The target was a thioredoxin from Streptosporangiaceae.

Target sequence: MHIARCTNCGRPNKVPDAASGTPRCGNCHQPLPWIADAGDDTFAEVAERADLPVLVDFWAEWCGPCKMVTPALEQVAQEMAGRVKLVKIEVDRSPVLSQRFTITGIPALMMLKEGRVAAQHVGAAPAAQLREWVEDTLRTPS

Starting minibinder sequence: DPEEAERASRLMFALHLRFKALARRLKDPEERRRLLEAFKELARKNGVGFDYPYVERYLERVFR

Computed backbone of the complex, before any changes:
């Protein structure tokens, strides 16, 4: 459960890590930014079964560039409320996912559409490039 | 440069795994300090951006 501030009216809302559809503001009914954490035991529910495209961020505390990339992706999730869900995965606490997706470098990004990997990106990039990458992946027919 | 960024992130990941493996085998504080300094030098030489304050705190917690 996370608190999301509605980008239209500013009202704080509780948003679950997993749910069908897309969360909407209780005050103005606009889509909310959706940011969630997941790990080995919750990834299927939180990311693979999500009804929105999912931007997955693989990160770790020891990763200097992740300190810039993760906030940039959170900003993207705010800007694209209702269009994408951000799911953050701490690699040191998620060895099964790290192995499954062959994570050998971080930051590592992955876009899921209908539970399938649509795009991957490894390495830090400026916020504008990350935004463009997400937009491009959303535009590509699955 | 995206290709350089990807290479740096993969090298950082590999170096971190190696550092953890070596650090766990050391009991002597002086050997740990030398390992940390060698790790920092290798990281700097290769342009790898670790969170060094975090790595230093990791050593203090794991080897107490």
């Amino acid at each position: 459960m996370h608190i999301a501030r509605c980008t239209n009216c500013g009202r704080p809302n509780k948003v679950p890590d997993a749910a069908s559809g897309t969360p909407r503001c209780g005050n103005c009914h606009q889509p909310l930014p959706w940011i969630a954490d997941a790990g080995d035991d919750t990834f299927a529910e939180v990311a693979e079964r999500a009804d929105l495209p999912v931007l997955v961020d693989f990160w770790a505390e020891w990763c200097g560039p992740c300190k810039m990339v993760t906030p940039a992706l959170e900003q993207v999730a705010q800007e694209m409320a209702g269009r994408v869900k951000l799911v953050k995965i701490e690699v040191d606490r998620s060895p099964v996912l790290s192995q499954r997706f062959t994570i050998t470098g971080i930051p590592a990004l992955m876009m899921l559409k209908e539970g399938r990997v649509a795009a991957q990106h490894v390495g830090a990039a400026p916020a504008a490039q990350l935004r463009e990458w997400v937009e491009d992946t959303l535009r590509t027919p699955s | 440069d995206p290709e350089e960024a990807e290479r740096a992130s993969r090298l950082m990941f590999a170096l971190h795994l190696r550092f953890k493996a070596l650090a766990r085998r050391l009991k002597d504080p002086e050997e740990r300090r030398r390992l940390l300094e060698a790790f920092k030098e290798l990281a700097r030489k290769n342009g790898v951006g670790f969170d060094y304050p975090y790595v230093e705190r990791y050593l203090e917690r794991v080897f107490r």

All structures and binding effects described here were predicted computationally, and none should be taken as an experimental result.

The first variant, H16W, gave a large predicted gain in binding. In the binder's first helix, H16 had both hydrogen-bonded to and rested against the target's W62. Tryptophan kept only the packing, so its broader ring probably suited that aromatic neighbour well enough to outweigh the lost bond. This variant became the baseline.

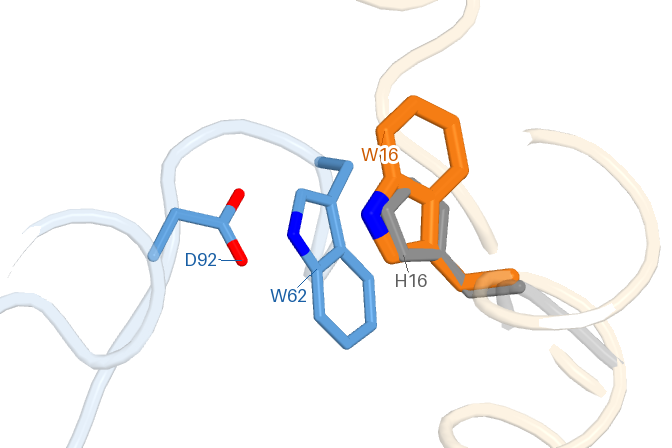
H16W near target W62 and D92, with the old side chain in gray, the new one in orange and target residues in blue. The close-ups each come from a single predicted structure, whose polar contacts are dashed; the description keeps to bonds found in a majority of the models.

With R10V+F13Y+W16F+D51F, predicted binding was much weaker. Binder residues 13 and 16 kept their partners, but valine could not reproduce R10's hydrogen bond to target T104. In the binder's loop, D51F gave up a salt bridge to target K67 and a backbone hydrogen bond to W62 for contact with P65. Binder G49 also lost its backbone bond to target G64. Disruption of this loop was a plausible cause, although no mutation was isolated.

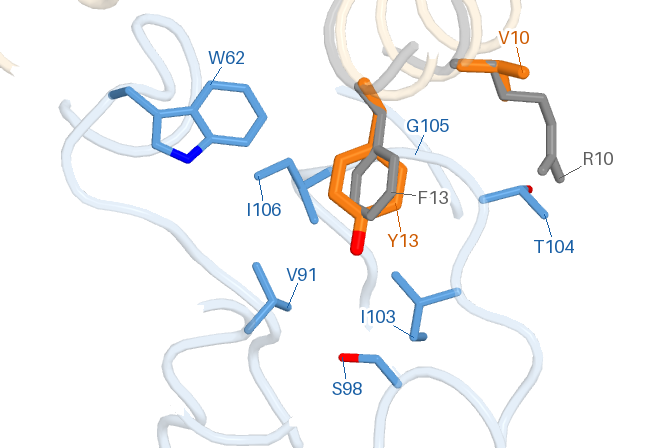
F13Y and R10V beside target W62, V91 and I103 to I106.

D1S left predicted affinity essentially unchanged. Neither side chain at the binder's N-terminus made lasting contact with the target, and the baseline kept D1.

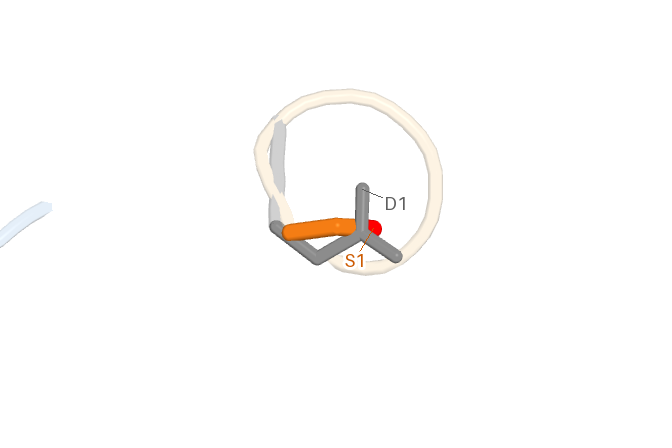
D1S, with no target residue near enough to be shown.

E6Y+W16Y+F50L+Y54H produced a large predicted loss. In the baseline, binder E6 lay against target V122, while W16, F50 and the third helix's Y54 all touched target W62. Changing so much of that aromatic cluster may have been costly, but the variant could not be placed reliably, leaving its contacts unknown.

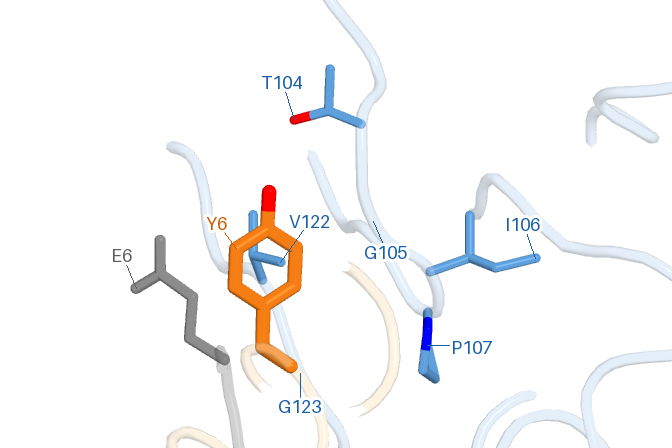
E6Y near target G105, V122 and G123, with the variant superimposed on the earlier pose.

Predicted affinity was far lower for S9V. Serine, in the first helix, had fitted against target G105 and I106, whereas valine touched G105 and V122. Along the same helix, A5 lost contact with target G123, E6 with V122, and R10 its hydrogen bond to T104. The branched side chain appeared too bulky for this close approach and probably displaced the helix.

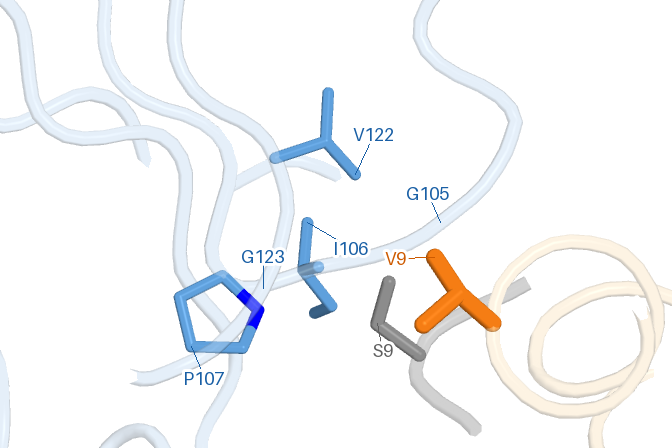
S9V among target G105, I106, P107, V122 and G123.

F50N also made predicted binding much weaker. The binder's loop phenylalanine had leaned on target W62, but the small, polar asparagine found no steady partner. Contacts shifted elsewhere too: binder W16 gained a hydrogen bond to target D92, while S9 left I106 and M12 left C63. The new contacts did not compensate, suggesting that F50 helped seat the whole binder.

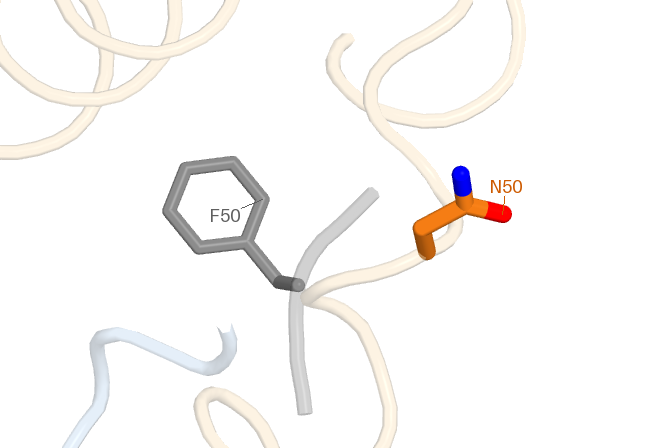
F50N, with the old binder superimposed on the new pose and no target residue within drawing range.

D1S+S9A+M12S+F63H brought a predicted gain. Binder A9 retained serine's contacts with target G105 and I106, and alanine is both small and favourable in a helix. M12 had touched target W62, C63, P65 and I106, whereas S12 only grazed W62 and I106. Binder positions 1 and 63 remained free of steady target contacts. Since D1S alone had been neutral, the helix mutations were the likelier contributors, but the contacts did not explain the gain. All four mutations entered the baseline.

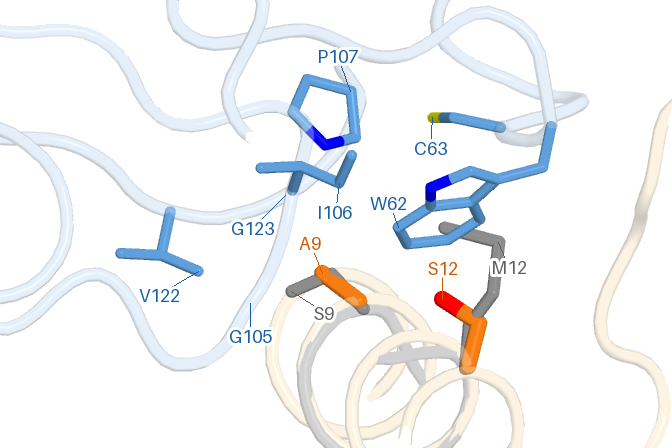
S9A and M12S near target W62, C63, G105 and I106.

For E6R+W16F+K20R+D51N, predicted affinity was about the same as the new baseline's. Binder R6 still met target V122, F16 still met W62, and R20 preserved the salt bridge that K20 made with D92. D51N gave up the salt bridge to target K67 but kept the backbone bond to W62, and it replaced a like-charge approach to E61 with a hydrogen bond to that residue's backbone. These effects may have balanced out. Binder R10 also lost its bond to target T104. None of the mutations was retained.

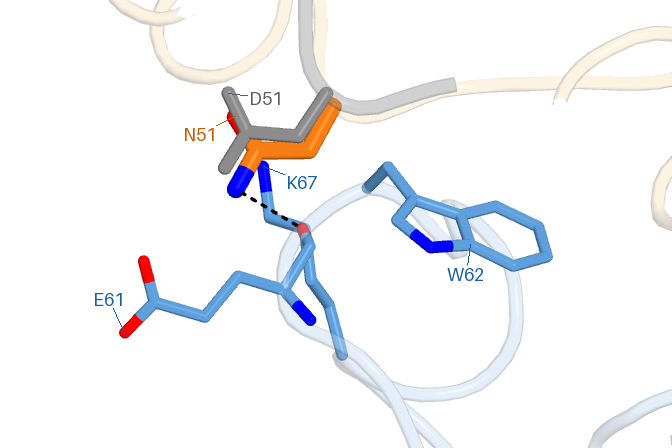
D51N beside target E61, W62 and K67.

A large predicted loss followed A9R+R10M+F13Y+F50Y. Binder R9 hydrogen-bonded to the backbone of target G105 and reached P107 and V122, yet A5 and E6 lost their contacts, as they had with S9V. Binder M10 only brushed target T104 and G105, Y13 lacked phenylalanine's contacts with I103 and I106, and Y50 stayed on W62. The pattern again suggested crowding at position 9, though the other mutations could have contributed.

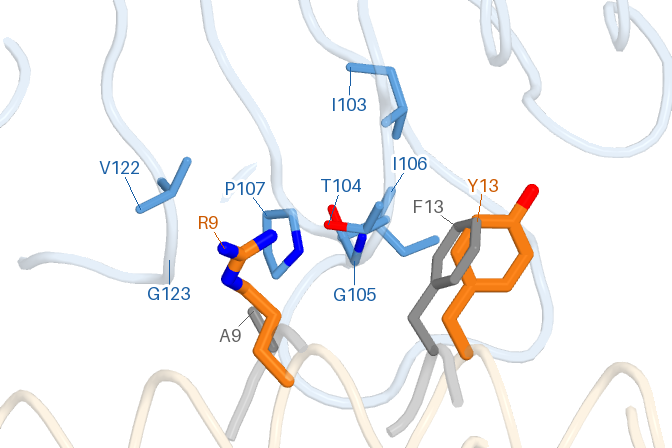
F13Y and A9R against target I103 to P107, V122 and G123.

R10Y made no appreciable difference to predicted binding. The binder exchanged its hydrogen bond to target T104 for a ring lying across T104, G105 and V122. Packing could apparently stand in for the polar contact, and the baseline kept R10.

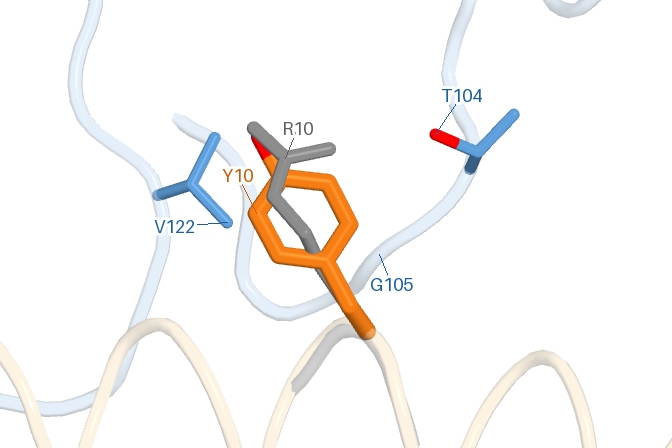
R10Y alongside target T104, G105 and V122.

Predicted binding was far weaker with A5G+E6K+R10F+F50L. Binder K6 stayed on target V122, and F10 packed much as Y10 had. However, G5 and L50 made only faint contact with target G123 and W62, respectively. Binder K20 lost its salt bridge to target D92, while A9 gained a backbone bond to I106. Losing the ring at position 50 and placing a flexible glycine in the helix were both plausible causes.

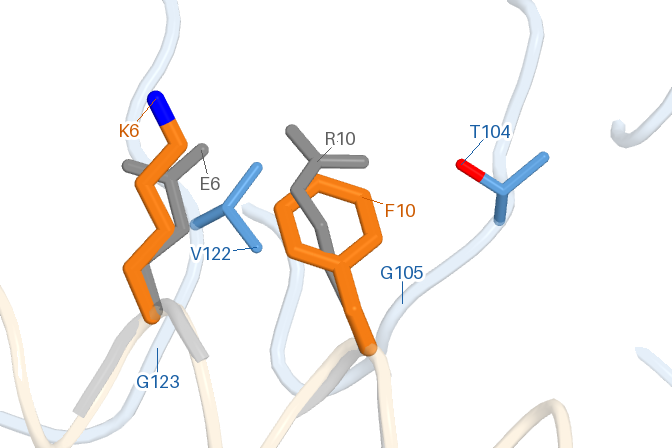
R10F and E6K near target T104, G105, V122 and G123.

K20R on its own was neutral for predicted affinity. Either basic side chain reached from the first helix to form a salt bridge with target D92, so the two seemed interchangeable. Lysine stayed in the baseline.

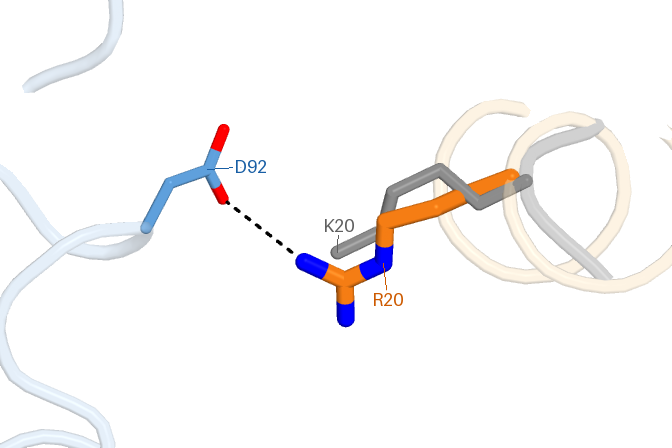
K20R next to target D92.

Predicted binding was likewise unaltered by P53E, which was not kept. This position in the binder's third helix had no persistent target contact as either proline or glutamate.

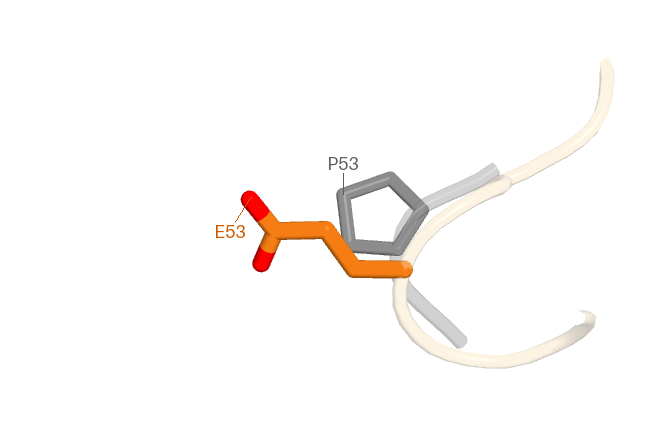
P53E, with no target residue close enough to appear.

E6D+A9Q+W16F+K20R gave much lower predicted affinity. No dependable pose emerged, so the fate of the contacts with target V122, G105, I106, W62 and D92 was unknown. W16F and K20R had already appeared together without a net loss. That pointed tentatively to the bulkier glutamine at binder position 9, or to the shorter, less helix-friendly aspartate at 6.

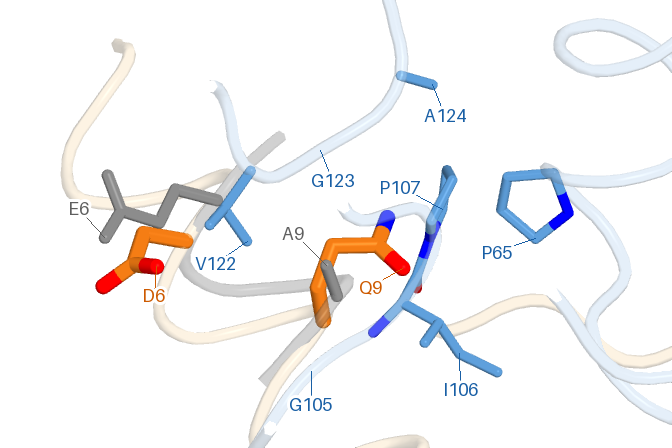
A9Q and E6D near target G105 to P107 and V122 to A124.

F13Y alone yielded neither a predicted gain nor a loss. The binder's ring kept its place against target W62 and I103 to I106, and the hydroxyl added a hydrogen bond to the I103 backbone. That bond may only have repaid the cost of removing the hydroxyl from water. F13 was retained, and the result suggested that F13Y alone did not account for the earlier losses in which it appeared.

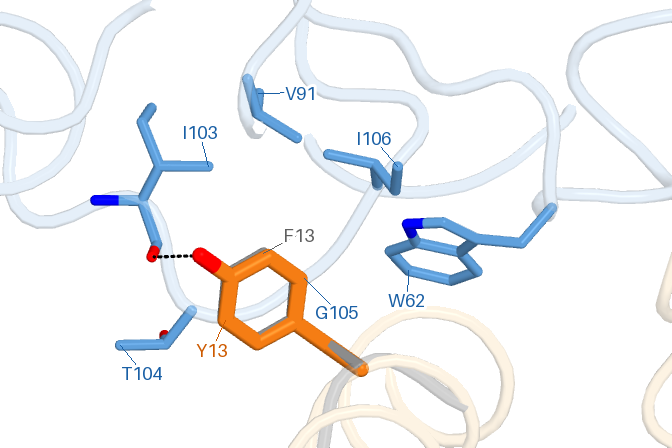
F13Y among target W62, V91 and I103 to I106.

With A5V+R10K+F13M+W16Y, the predicted loss was large. The mutations altered the first helix where it had met target G123, T104, the I103 to I106 loop and W62. Removing the ring at binder position 13 may have mattered, and W16Y had appeared in another heavy loss, but the modelled placement was too uncertain to establish a cause.

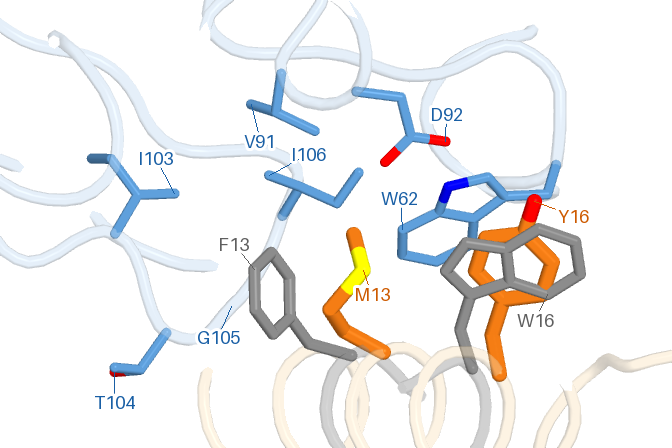
F13M and W16Y near target W62, D92 and I103 to I106, with the variant overlaid on the earlier pose.

The best design overall carried D1S+S9A+M12S+H16W+F63H. Its predicted binding was much stronger than the starting design's, and its interface was modelled with confidence.

Final sequence: SPEEAERAARLSFALWLRFKALARRLKDPEERRRLLEAFKELARKNGVGFDYPYVERYLERVHR

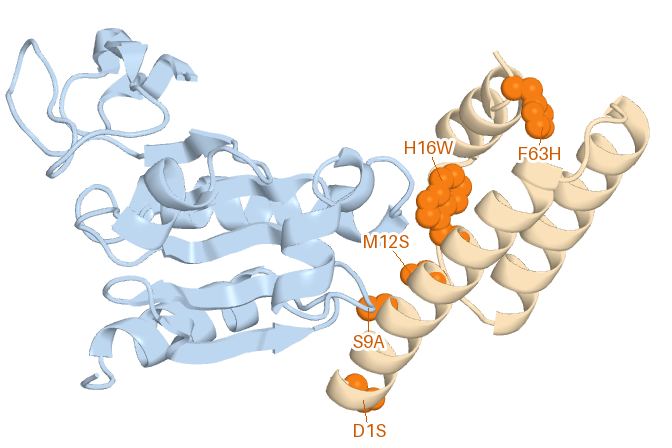
The final complex, with the target in pale blue, the binder in pale orange and side chains that differ from the start as orange spheres.

Taken together, the predictions favoured a binder that surrounded target W62 with aromatic side chains at positions 13, 16, 50 and 54. Tryptophan at 16 gave the clearest gain, although phenylalanine was tolerated in one combination. Position 13 accepted phenylalanine or tyrosine against the target's I103 to I106 loop. Position 50 was best left as phenylalanine: asparagine alone caused a large predicted loss, and leucine and tyrosine appeared only in losing combinations. Y54 was never tested alone.

The predictions also favoured alanine or serine at binder position 9, against target G105 and I106, and every larger residue tried there accompanied a large loss. Binder A5 against target G123 was replaced only in losing combinations, whereas position 12 did not need a large side chain. In the loop, the favoured designs kept backbone hydrogen bonds from binder G49 and residue 51 to target G64 and W62, with aspartate or, in one combination, asparagine at 51. There was more latitude at binder position 10, where arginine or tyrosine served against target T104, and at 20, where lysine or arginine paired with target D92. The changes to avoid, on these predictions, were chiefly added bulk at position 9 and loss of the aromatic packing around target W62.